# Mutations in an antibody Fv modelled against a bacterial cold shock protein

The target is a cold shock DNA-binding protein from Alphaproteobacteria, described as a transcriptional regulator. The modelled binding site spans a face of β-strands, a short helix and neighbouring loops, and mixes aromatic, aliphatic and positively charged side chains.

Target sequence: METIQDNNRQDENSLTGIVKWFNPGKGYGFIAPDQGGNDIFVHISAVQHAGLRKLNEGERVRFALQQREGRVAAIGIERLH

Starting Fv: VH: QVQLQESGPGLVKPSETLSLTCTVSGFPVSLDDQHWVRQAPGKGLEWLGVIHPSGNTFYNTPFTSRLTISVDTSKNQFSLKLSSVTAADTAVYYCARLDIFGDWHWGQGTLVTVSS VL: EIVLTQSPDFQSVTPKEKVTITCRASQSVGEILHWYQQKPDQSPKLLIKHADELISGIPSRFSGSGSGTDFTLTINSLEAEDAATYYCQQSSYTSSTFGQGTKLEIK

Structure prediction before any mutation:
Amino acid sequence: METIQDNNRQDENSLTGIVKWFNPGKGYGFIAPDQGGNDIFVHISAVQHAGLRKLNEGERVRFALQQREGRVAAIGIERLH
Amino acid sequence: QVQLQESGPGLVKPSETLSLTCTVSGFPVSLDDQHWVRQAPGKGLEWLGVIHPSGNTFYNTPFTSRLTISVDTSKNQFSLKLSSVTAADTAVYYCARLDIFGDWHWGQGTLVTVSS
Amino acid sequence: EIVLTQSPDFQSVTPKEKVTITCRASQSVGEILHWYQQKPDQSPKLLIKHADELISGIPSRFSGSGSGTDFTLTINSLEAEDAATYYCQQSSYTSSTFGQGTKLEIK
């Protein structure tokens, strides 16, 4: 039976962090999570899904993680402050 | 392999509405950008439009008056309706998905013939 | 609104030769430019994303370069199975466009 649940965690806790860098020309960037650990990849598509054109270095954000096939990226981006 | 599957009638009469559905498996349709692209026989790829997770849609300029793209999250599908078709709309129609890693994923395509 | 113009439209080449295909955008697309290979009766196959990122499973003889308006796909030593039509693609929040295609045939 094929599961509707994908490898993504739709009910994952919201995380917070600081945009380490984001380059709209490259189409991606990274968020340094407040909890520590590895920087979190964010693709420009996820930023645009939030109604934003880009992220700015140093800005605070709330986000969730989505995991697919061993890769993880930020989704559900919200600017804080 | 196949995470996107186009379905719908292969033959549509002129002036009627072409209606296709793309079934997405393996992940929620609402998480990624969902696109329609077509290719007329012997011609290049032509982008038709996109629906974003927010529900925002954008259509290629020639199609703005005839094209509707929509999502049904309960069936994990997205759909294309193209009204008032002519022979010029005969093409292979592809659904395509842009994921949150920047990868593009394509269905296998379905030929729709507009025949009088 | 962004037009992508590929060159050449058609090229007949001998195996083992280096092939270069260009894509020029009417406006800057940064590095958000992708390359596809398409064989008859198949869906497009993504080769390279973001100008120069080779997709997993694609042979290393394929490479991409460029930024802004000028982009290049290179096949370093052409193999017979590389006969296909190649497309560049740009995308933004509001649109996507494809180049007109470059058909490669093996002599």

Binder residues carry H: for the heavy chain or L: for the light chain, and target residues have no prefix. Numbering runs sequentially along each chain, not by an antibody scheme. All structures and effects on binding come from computation, not experiment. Each mutant is compared with the baseline, the best design so far, and its mutations are carried forward only where stated.

## L:I32V

L:Ile32, in CDR-L1, rests against Gly27 and Ile44. With valine in its place, predicted binding is greatly weakened relative to the baseline. The mutant has no reliable placement on the target, so its contacts cannot be read. Valine is one carbon smaller and may fill this space less well.

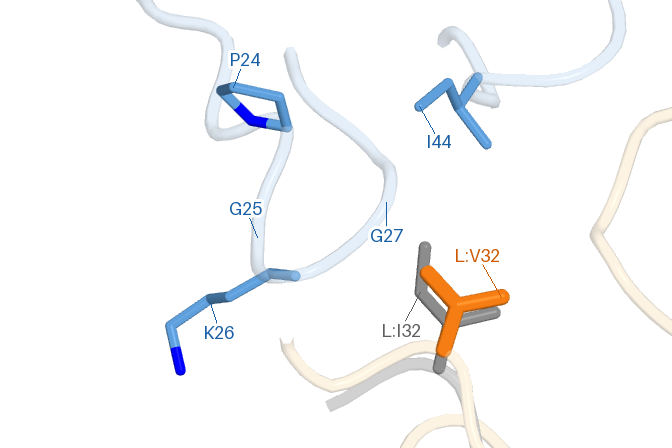
L:I32V beside Pro24, Gly25, Lys26, Gly27 and Ile44, with the old side chain gray, the new one orange and target residues blue. Throughout, dashed lines are the polar contacts of just the one model drawn; some don't hold up in repeat predictions, and the text doesn't count them.

## H:P28S/L:E31F

H:Pro28, in CDR-H1, has no steady contact, while L:Glu31, in CDR-L1, forms a salt bridge with Lys26 and a backbone hydrogen bond with Gly25. In this mutant, modelled binding is about as strong as in the baseline. L:Phe31 keeps the backbone bond and lies against Gly25 and Lys26. Elsewhere, the hydrogen bonds from H:Asp99 to Ser45 and from L:His50 to His43 disappear. Packing by the ring may offset the lost polar contacts.

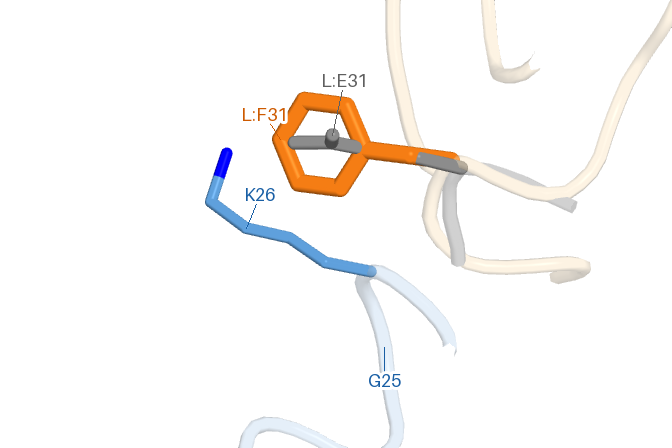
L:E31F with target Gly25 and Lys26.

## H:G26Q/H:I100L

H:Gly26, in CDR-H1, makes no lasting contact, whereas H:Ile100, in CDR-H3, sits among Gln66, Arg68, Ala73 and Ile75. In the prediction, the mutant looks neither better nor worse than the baseline. H:Leu100 keeps Gln66 and Ile75 but trades Arg68 and Ala73 for Ala46, and the H:Asp99 bond to Ser45 is lost. This patch seems to accept an aliphatic side chain with different branching.

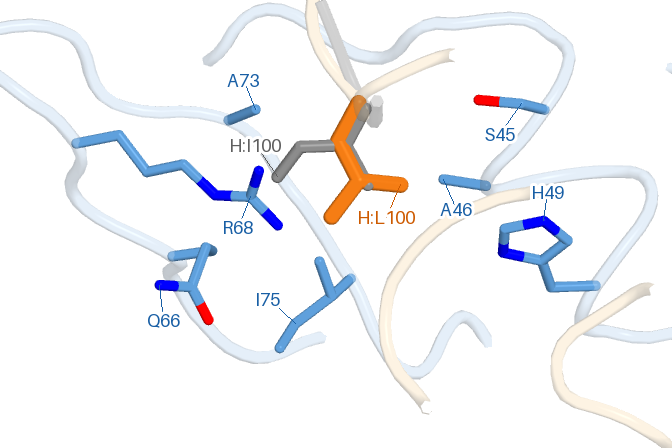
H:I100L with target residues including Ala46, Gln66, Arg68, Ala73 and Ile75.

## H:H52N/H:G102T

H:His52, in CDR-H2, grazes His49, and H:Gly102, in CDR-H3, just reaches His43. Together, the mutations are predicted to impair binding severely. No dependable complex emerges. A branched threonine may crowd His43 or restrict a loop shape that glycine allows, although the asparagine could also contribute.

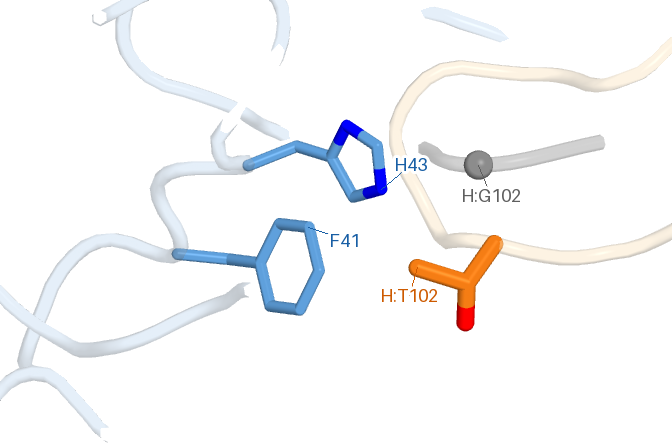
H:G102T with target Phe41 and His43.

## H:G102T/L:Y93R

The same glycine beside His43 is replaced along with L:Tyr93, a CDR-L3 residue that leans on Gln48. Bearing these mutations, the binder is expected to bind far less strongly. Its position on the target is again uncertain. The shared threonine is a suspect, but it is not isolated here: arginine also removes an aromatic contact and brings positive charge toward an already basic site.

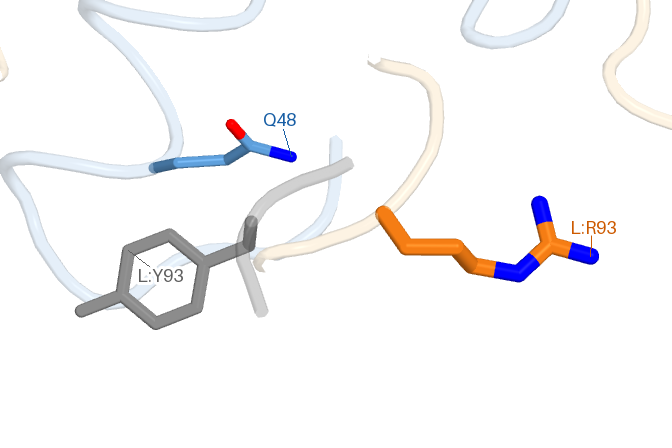
L:Y93R near target Gln48, with the mutant laid onto the earlier design's pose.

## H:L31Y/H:D32Y

In CDR-H1, H:Leu31 brushes His49, Gln66 and Arg68, and H:Asp32 forms a salt bridge with Arg68. The computed result for the double tyrosine mutant is much weaker binding. No trustworthy arrangement is found. Loss of the charge pair and the bulk of adjacent rings are both plausible causes.

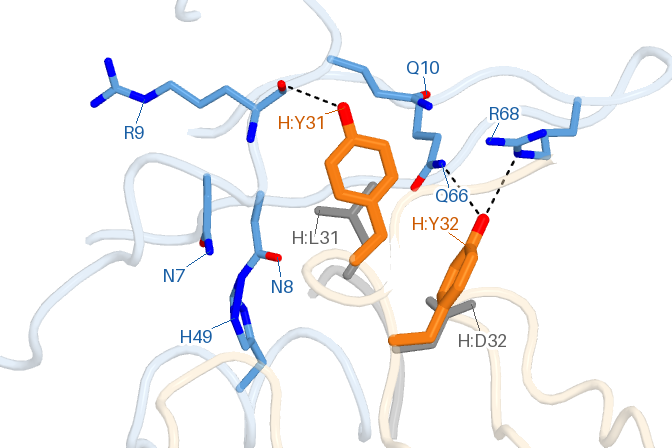
H:L31Y/H:D32Y with target Asn7 to Gln10, His49, Gln66 and Arg68.

## H:G26N/H:F101I

H:Gly26 has no steady partner, while H:Phe101, in CDR-H3, nestles among Phe41, Arg68, Arg71, Val72 and Ala73. For this pair, predicted binding is sharply weakened relative to the baseline. The complex cannot be modelled with confidence. Since the mutant carrying glutamine at H:26 is tolerated, the missing ring is the likelier cause. Isoleucine is hydrophobic but offers no flat face to Phe41 or the arginines.

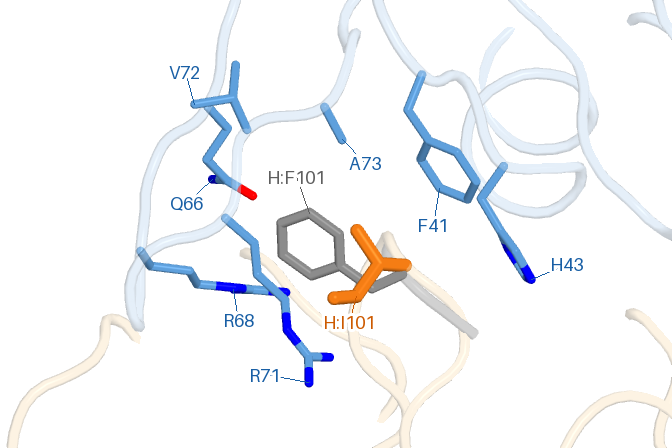
H:F101I with target residues including Phe41, Arg68, Arg71, Val72 and Ala73.

## L:V29E/L:E53T

L:Val29, in CDR-L1, makes no stable contact, and L:Glu53, in CDR-L2, only skims Tyr28. In this mutant, modelled binding is stronger than in the baseline, and both mutations are carried forward.

Neither new residue contacts the target steadily, but Lys26 changes partners. It now forms a salt bridge with L:Asp52 and lies against L:His50, while L:Glu31 gives up its Lys26 contacts and its backbone bond to Gly25. The gain may come from CDR-L2 holding the lysine more favorably, though neither mutation can be credited alone.

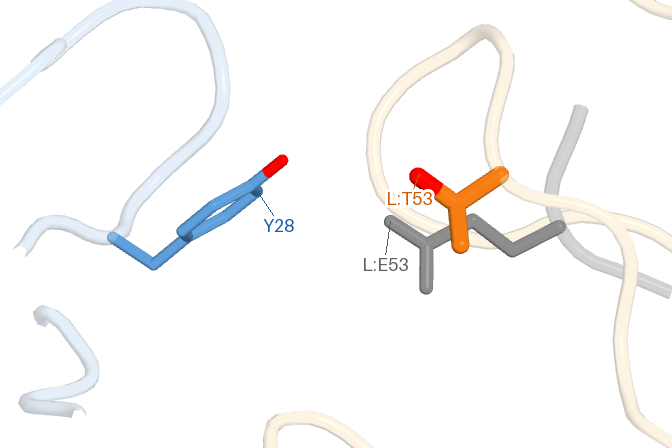
L:E53T with target Tyr28.

## H:D32E/L:A51I

H:Asp32 pairs with Arg68, and L:Ala51, in CDR-L2, has no regular contact. In the prediction, this mutant looks like a worse binder than the baseline. H:Glu32 preserves the salt bridge, L:Ile51 lightly meets Gly25 and Lys26, and H:Asp33 loses its packing against His49. These small shifts do not clearly explain the decline or assign it to either mutation.

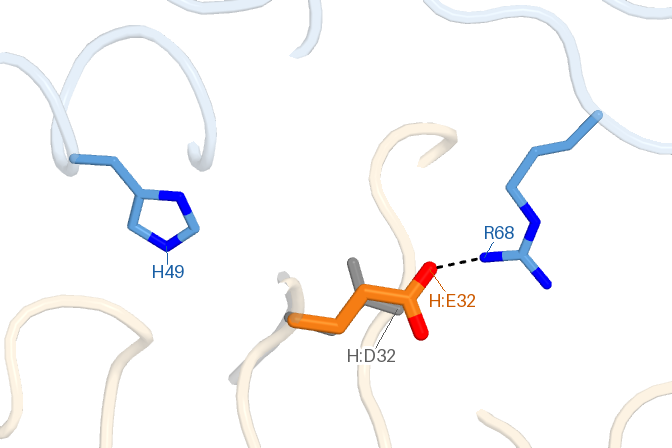
H:D32E with target His49 and Arg68.

## H:F58N/L:I32V

H:Phe58, in CDR-H2, has no persistent contact, and L:Ile32 now sits loosely against Pro24 to Gly27 and Ile44. The mutations are predicted to impair binding greatly. H:Asn58 gains no partner, and L:Val32 still skims Pro24 to Gly27 but no longer reaches Ile44. Shorter reach may matter, as may an indirect effect of removing the heavy-chain ring.

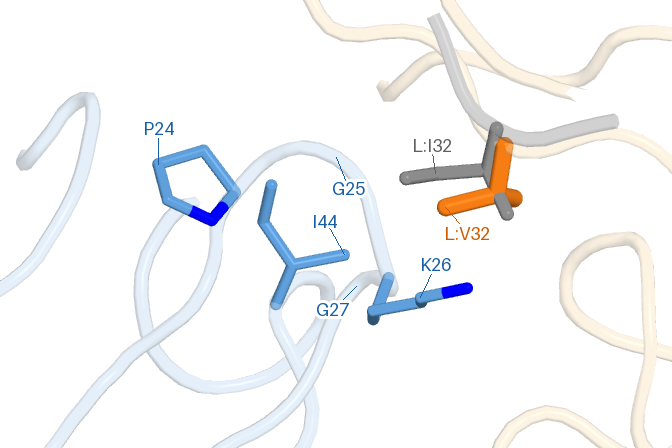
L:I32V with target Pro24 to Gly27 and Ile44.

## L:I32V on the L:V29E/L:E53T baseline

Here valine alone replaces L:Ile32, with its light contacts to Pro24 to Gly27 and Ile44. Bearing this mutation, the binder is expected to bind less strongly. L:Val32 keeps marginal contact with Lys26, Gly27 and Ile44 but loses Pro24 and Gly25. Isoleucine thus seems to fill the space better in both backgrounds. The steeper fall of the preceding mutant suggests that H:F58N adds a cost of its own.

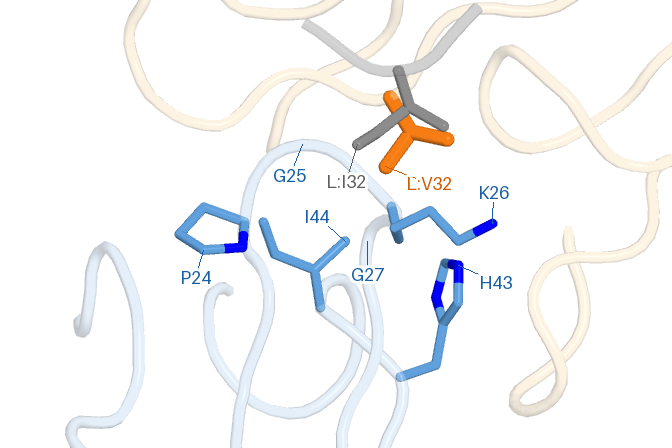
L:I32V with target Pro24 to Gly27, His43 and Ile44.

## L:H50Y

L:His50, in CDR-L2, lies against Lys26 and Tyr28 and hydrogen bonds to His43. The computed effect of tyrosine is much weaker binding. L:Tyr50 contacts the same residues and gains a backbone hydrogen bond with Lys26, but the bond to His43 is gone, as is the packing of H:Asp33 against His49. The compact imidazole probably offers a fit and bonding geometry that the longer phenol cannot reproduce.

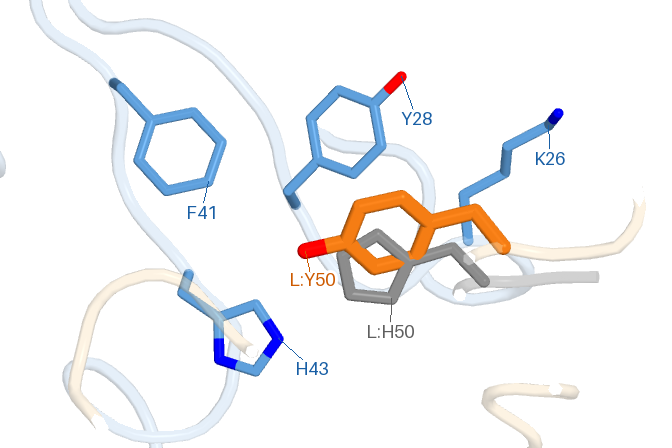
L:H50Y with target Lys26, Tyr28, Phe41 and His43.

## H:D33Q

H:Asp33, in CDR-H1, rests against His49 on the helix and hydrogen bonds to it. With glutamine there, predicted binding is greatly weakened relative to the baseline. The mutant finds no well-defined binding mode. A short, charged acceptor probably suits this histidine better than a longer, neutral amide.

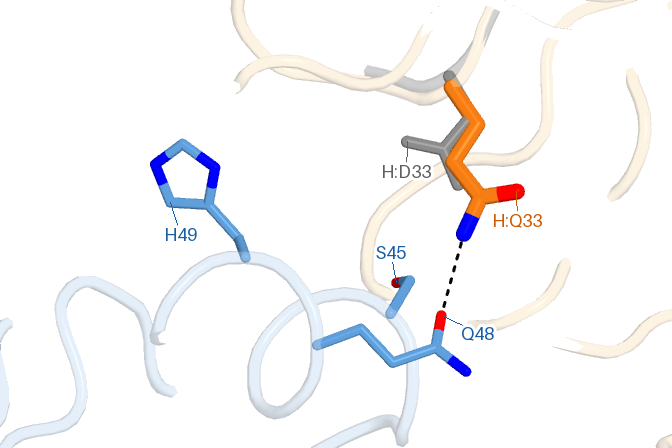
H:D33Q with target Ser45, Gln48 and His49.

## H:V29I

H:Val29, in CDR-H1, has no steady contact with the target. In the isoleucine mutant, modelled binding is stronger than in the baseline, and the mutation is carried forward. H:Ile29 makes no steady contact either, but nearby H:Leu31 now settles against Gln66 and Ile75, while H:Asp33 loses its packing against His49 and keeps the hydrogen bond. The extra carbon may adjust the loop from within, presenting the leucine to the target's strands.

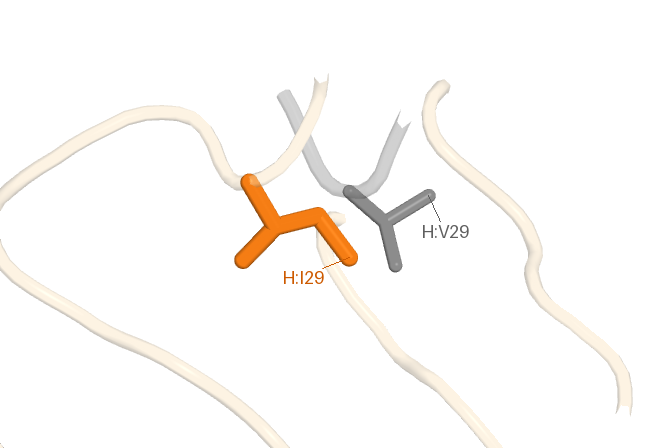
H:V29I, with no target residue close enough to be drawn.

## H:D32E/L:E31F

H:Asp32 forms its salt bridge with Arg68, while L:Glu31, no longer paired with Lys26, only grazes Gly25. In the prediction, this mutant looks like a better binder, and it becomes the baseline.

H:Glu32 keeps the salt bridge and L:Phe31 merely brushes Gly25, so the contacts do not explain the gain. Each mutation appears earlier in a mutant that brings no improvement, which suggests that the accompanying mutation or the background matters. Replacing L:Glu31, for example, no longer sacrifices a salt bridge.

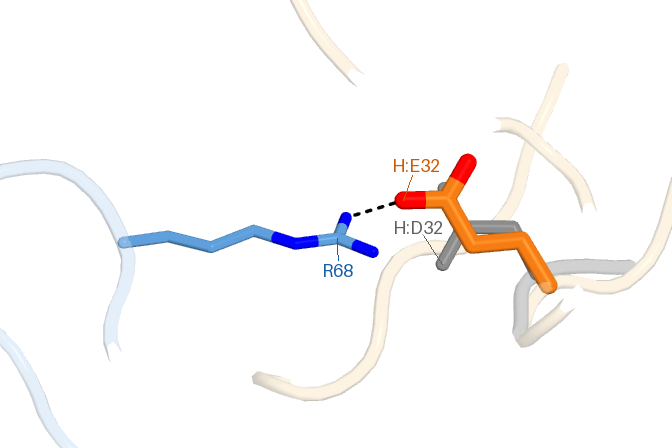
H:D32E with target Arg68.

## L:I32F

In this baseline, L:Ile32 fits against Gly25, Lys26 and Gly27. Phenylalanine is predicted to impair binding severely. The ring contacts Lys26, Gly27 and Ile44, and L:His50 leaves Tyr28 to press on His43 and bond to the Lys26 backbone. L:Lys49 also parts from the like-charged Arg71, without rescuing the result. The larger side chain probably disturbs how the light chain sits on this surface.

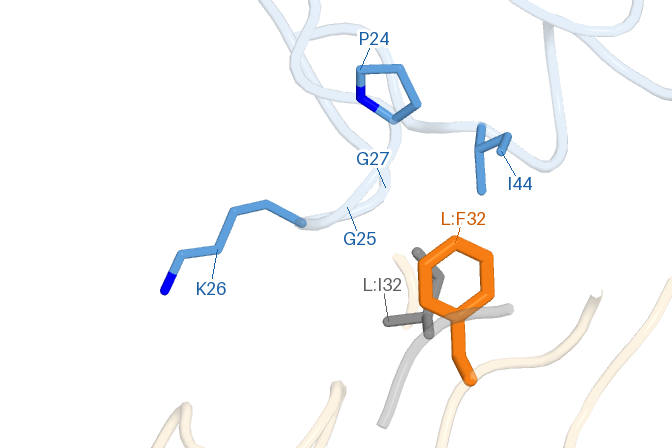
L:I32F with target Pro24 to Gly27 and Ile44.

## H:L31D/H:G102A

H:Leu31 lies against Gln66 and Ile75, and H:Gly102 has marginal contact with His43. Bearing both mutations, the binder is expected to bind far less strongly. H:Asp31 only skims His49 and Gln66, while H:Ala102 presses on His43. H:Phe101 loses its packing with Phe41, and L:Ile32 with Gly25 and Lys26. Aspartate is a poor partner for Ile75, and the added methyl may prop the binder away from the surface, but the effects cannot be separated.

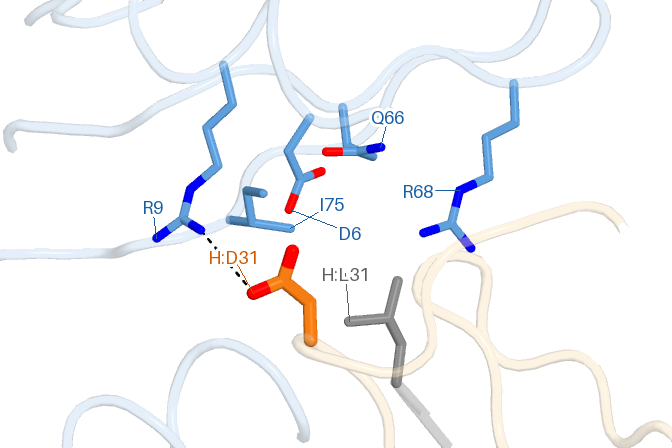
H:L31D with target Asp6, Arg9, Gln66, Arg68 and Ile75.

## H:V29I/H:D32E/L:V29E/L:E31F/L:E53T

The best design overall combines these five mutations. Its predicted binding is far better than that of the starting Fv, and its interface is modelled with confidence.

Final Fv: VH: QVQLQESGPGLVKPSETLSLTCTVSGFPISLEDQHWVRQAPGKGLEWLGVIHPSGNTFYNTPFTSRLTISVDTSKNQFSLKLSSVTAADTAVYYCARLDIFGDWHWGQGTLVTVSS VL: EIVLTQSPDFQSVTPKEKVTITCRASQSEGFILHWYQQKPDQSPKLLIKHADTLISGIPSRFSGSGSGTDFTLTINSLEAEDAATYYCQQSSYTSSTFGQGTKLEIK

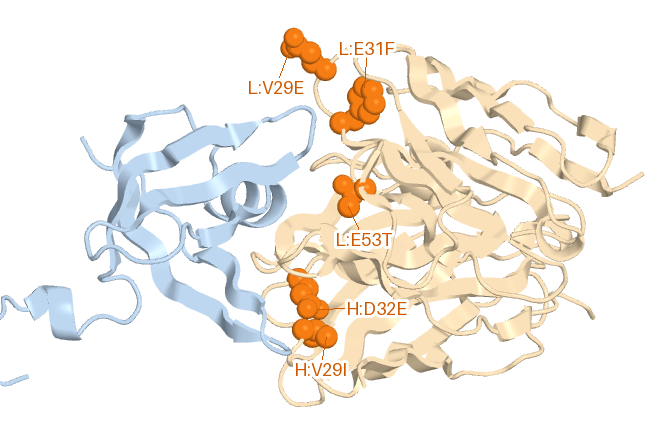
The whole final complex, with the target pale blue, the binder pale orange and side chains that differ from the start as orange spheres.

## What the predictions favor

On the target's strands, the predictions favor hydrophobic side chains: an aromatic ring at H:101 between Phe41 and the arginines, isoleucine or leucine at H:100, and leucine at H:31 against Gln66 and Ile75. H:Phe27 also contacts Arg68 and Glu69 in the final model.

Around this patch, acidic residues meet the target's positive charges. H:32 reaches Arg68 as either aspartate or glutamate, while H:Asp103 pairs with Arg71 and L:Asp52 with Lys26, although these last two are untested by mutation. At the helix, His49 favors aspartate at H:33, and L:Tyr93 covers Gln48. Near Gly25 to Tyr28, size appears critical: isoleucine at L:32 outperforms both a smaller and a larger side chain, and histidine at L:50 outperforms tyrosine.

The predictions argue against replacing these closely fitted residues or removing the acids of CDR-H1. Glycine is the safer choice at H:102, since every mutant with a side chain there fares much worse, though each also carries another mutation. The favored changes preserve the central contacts and adjust their surroundings, including loop positions such as H:29 that have no steady contact with the target.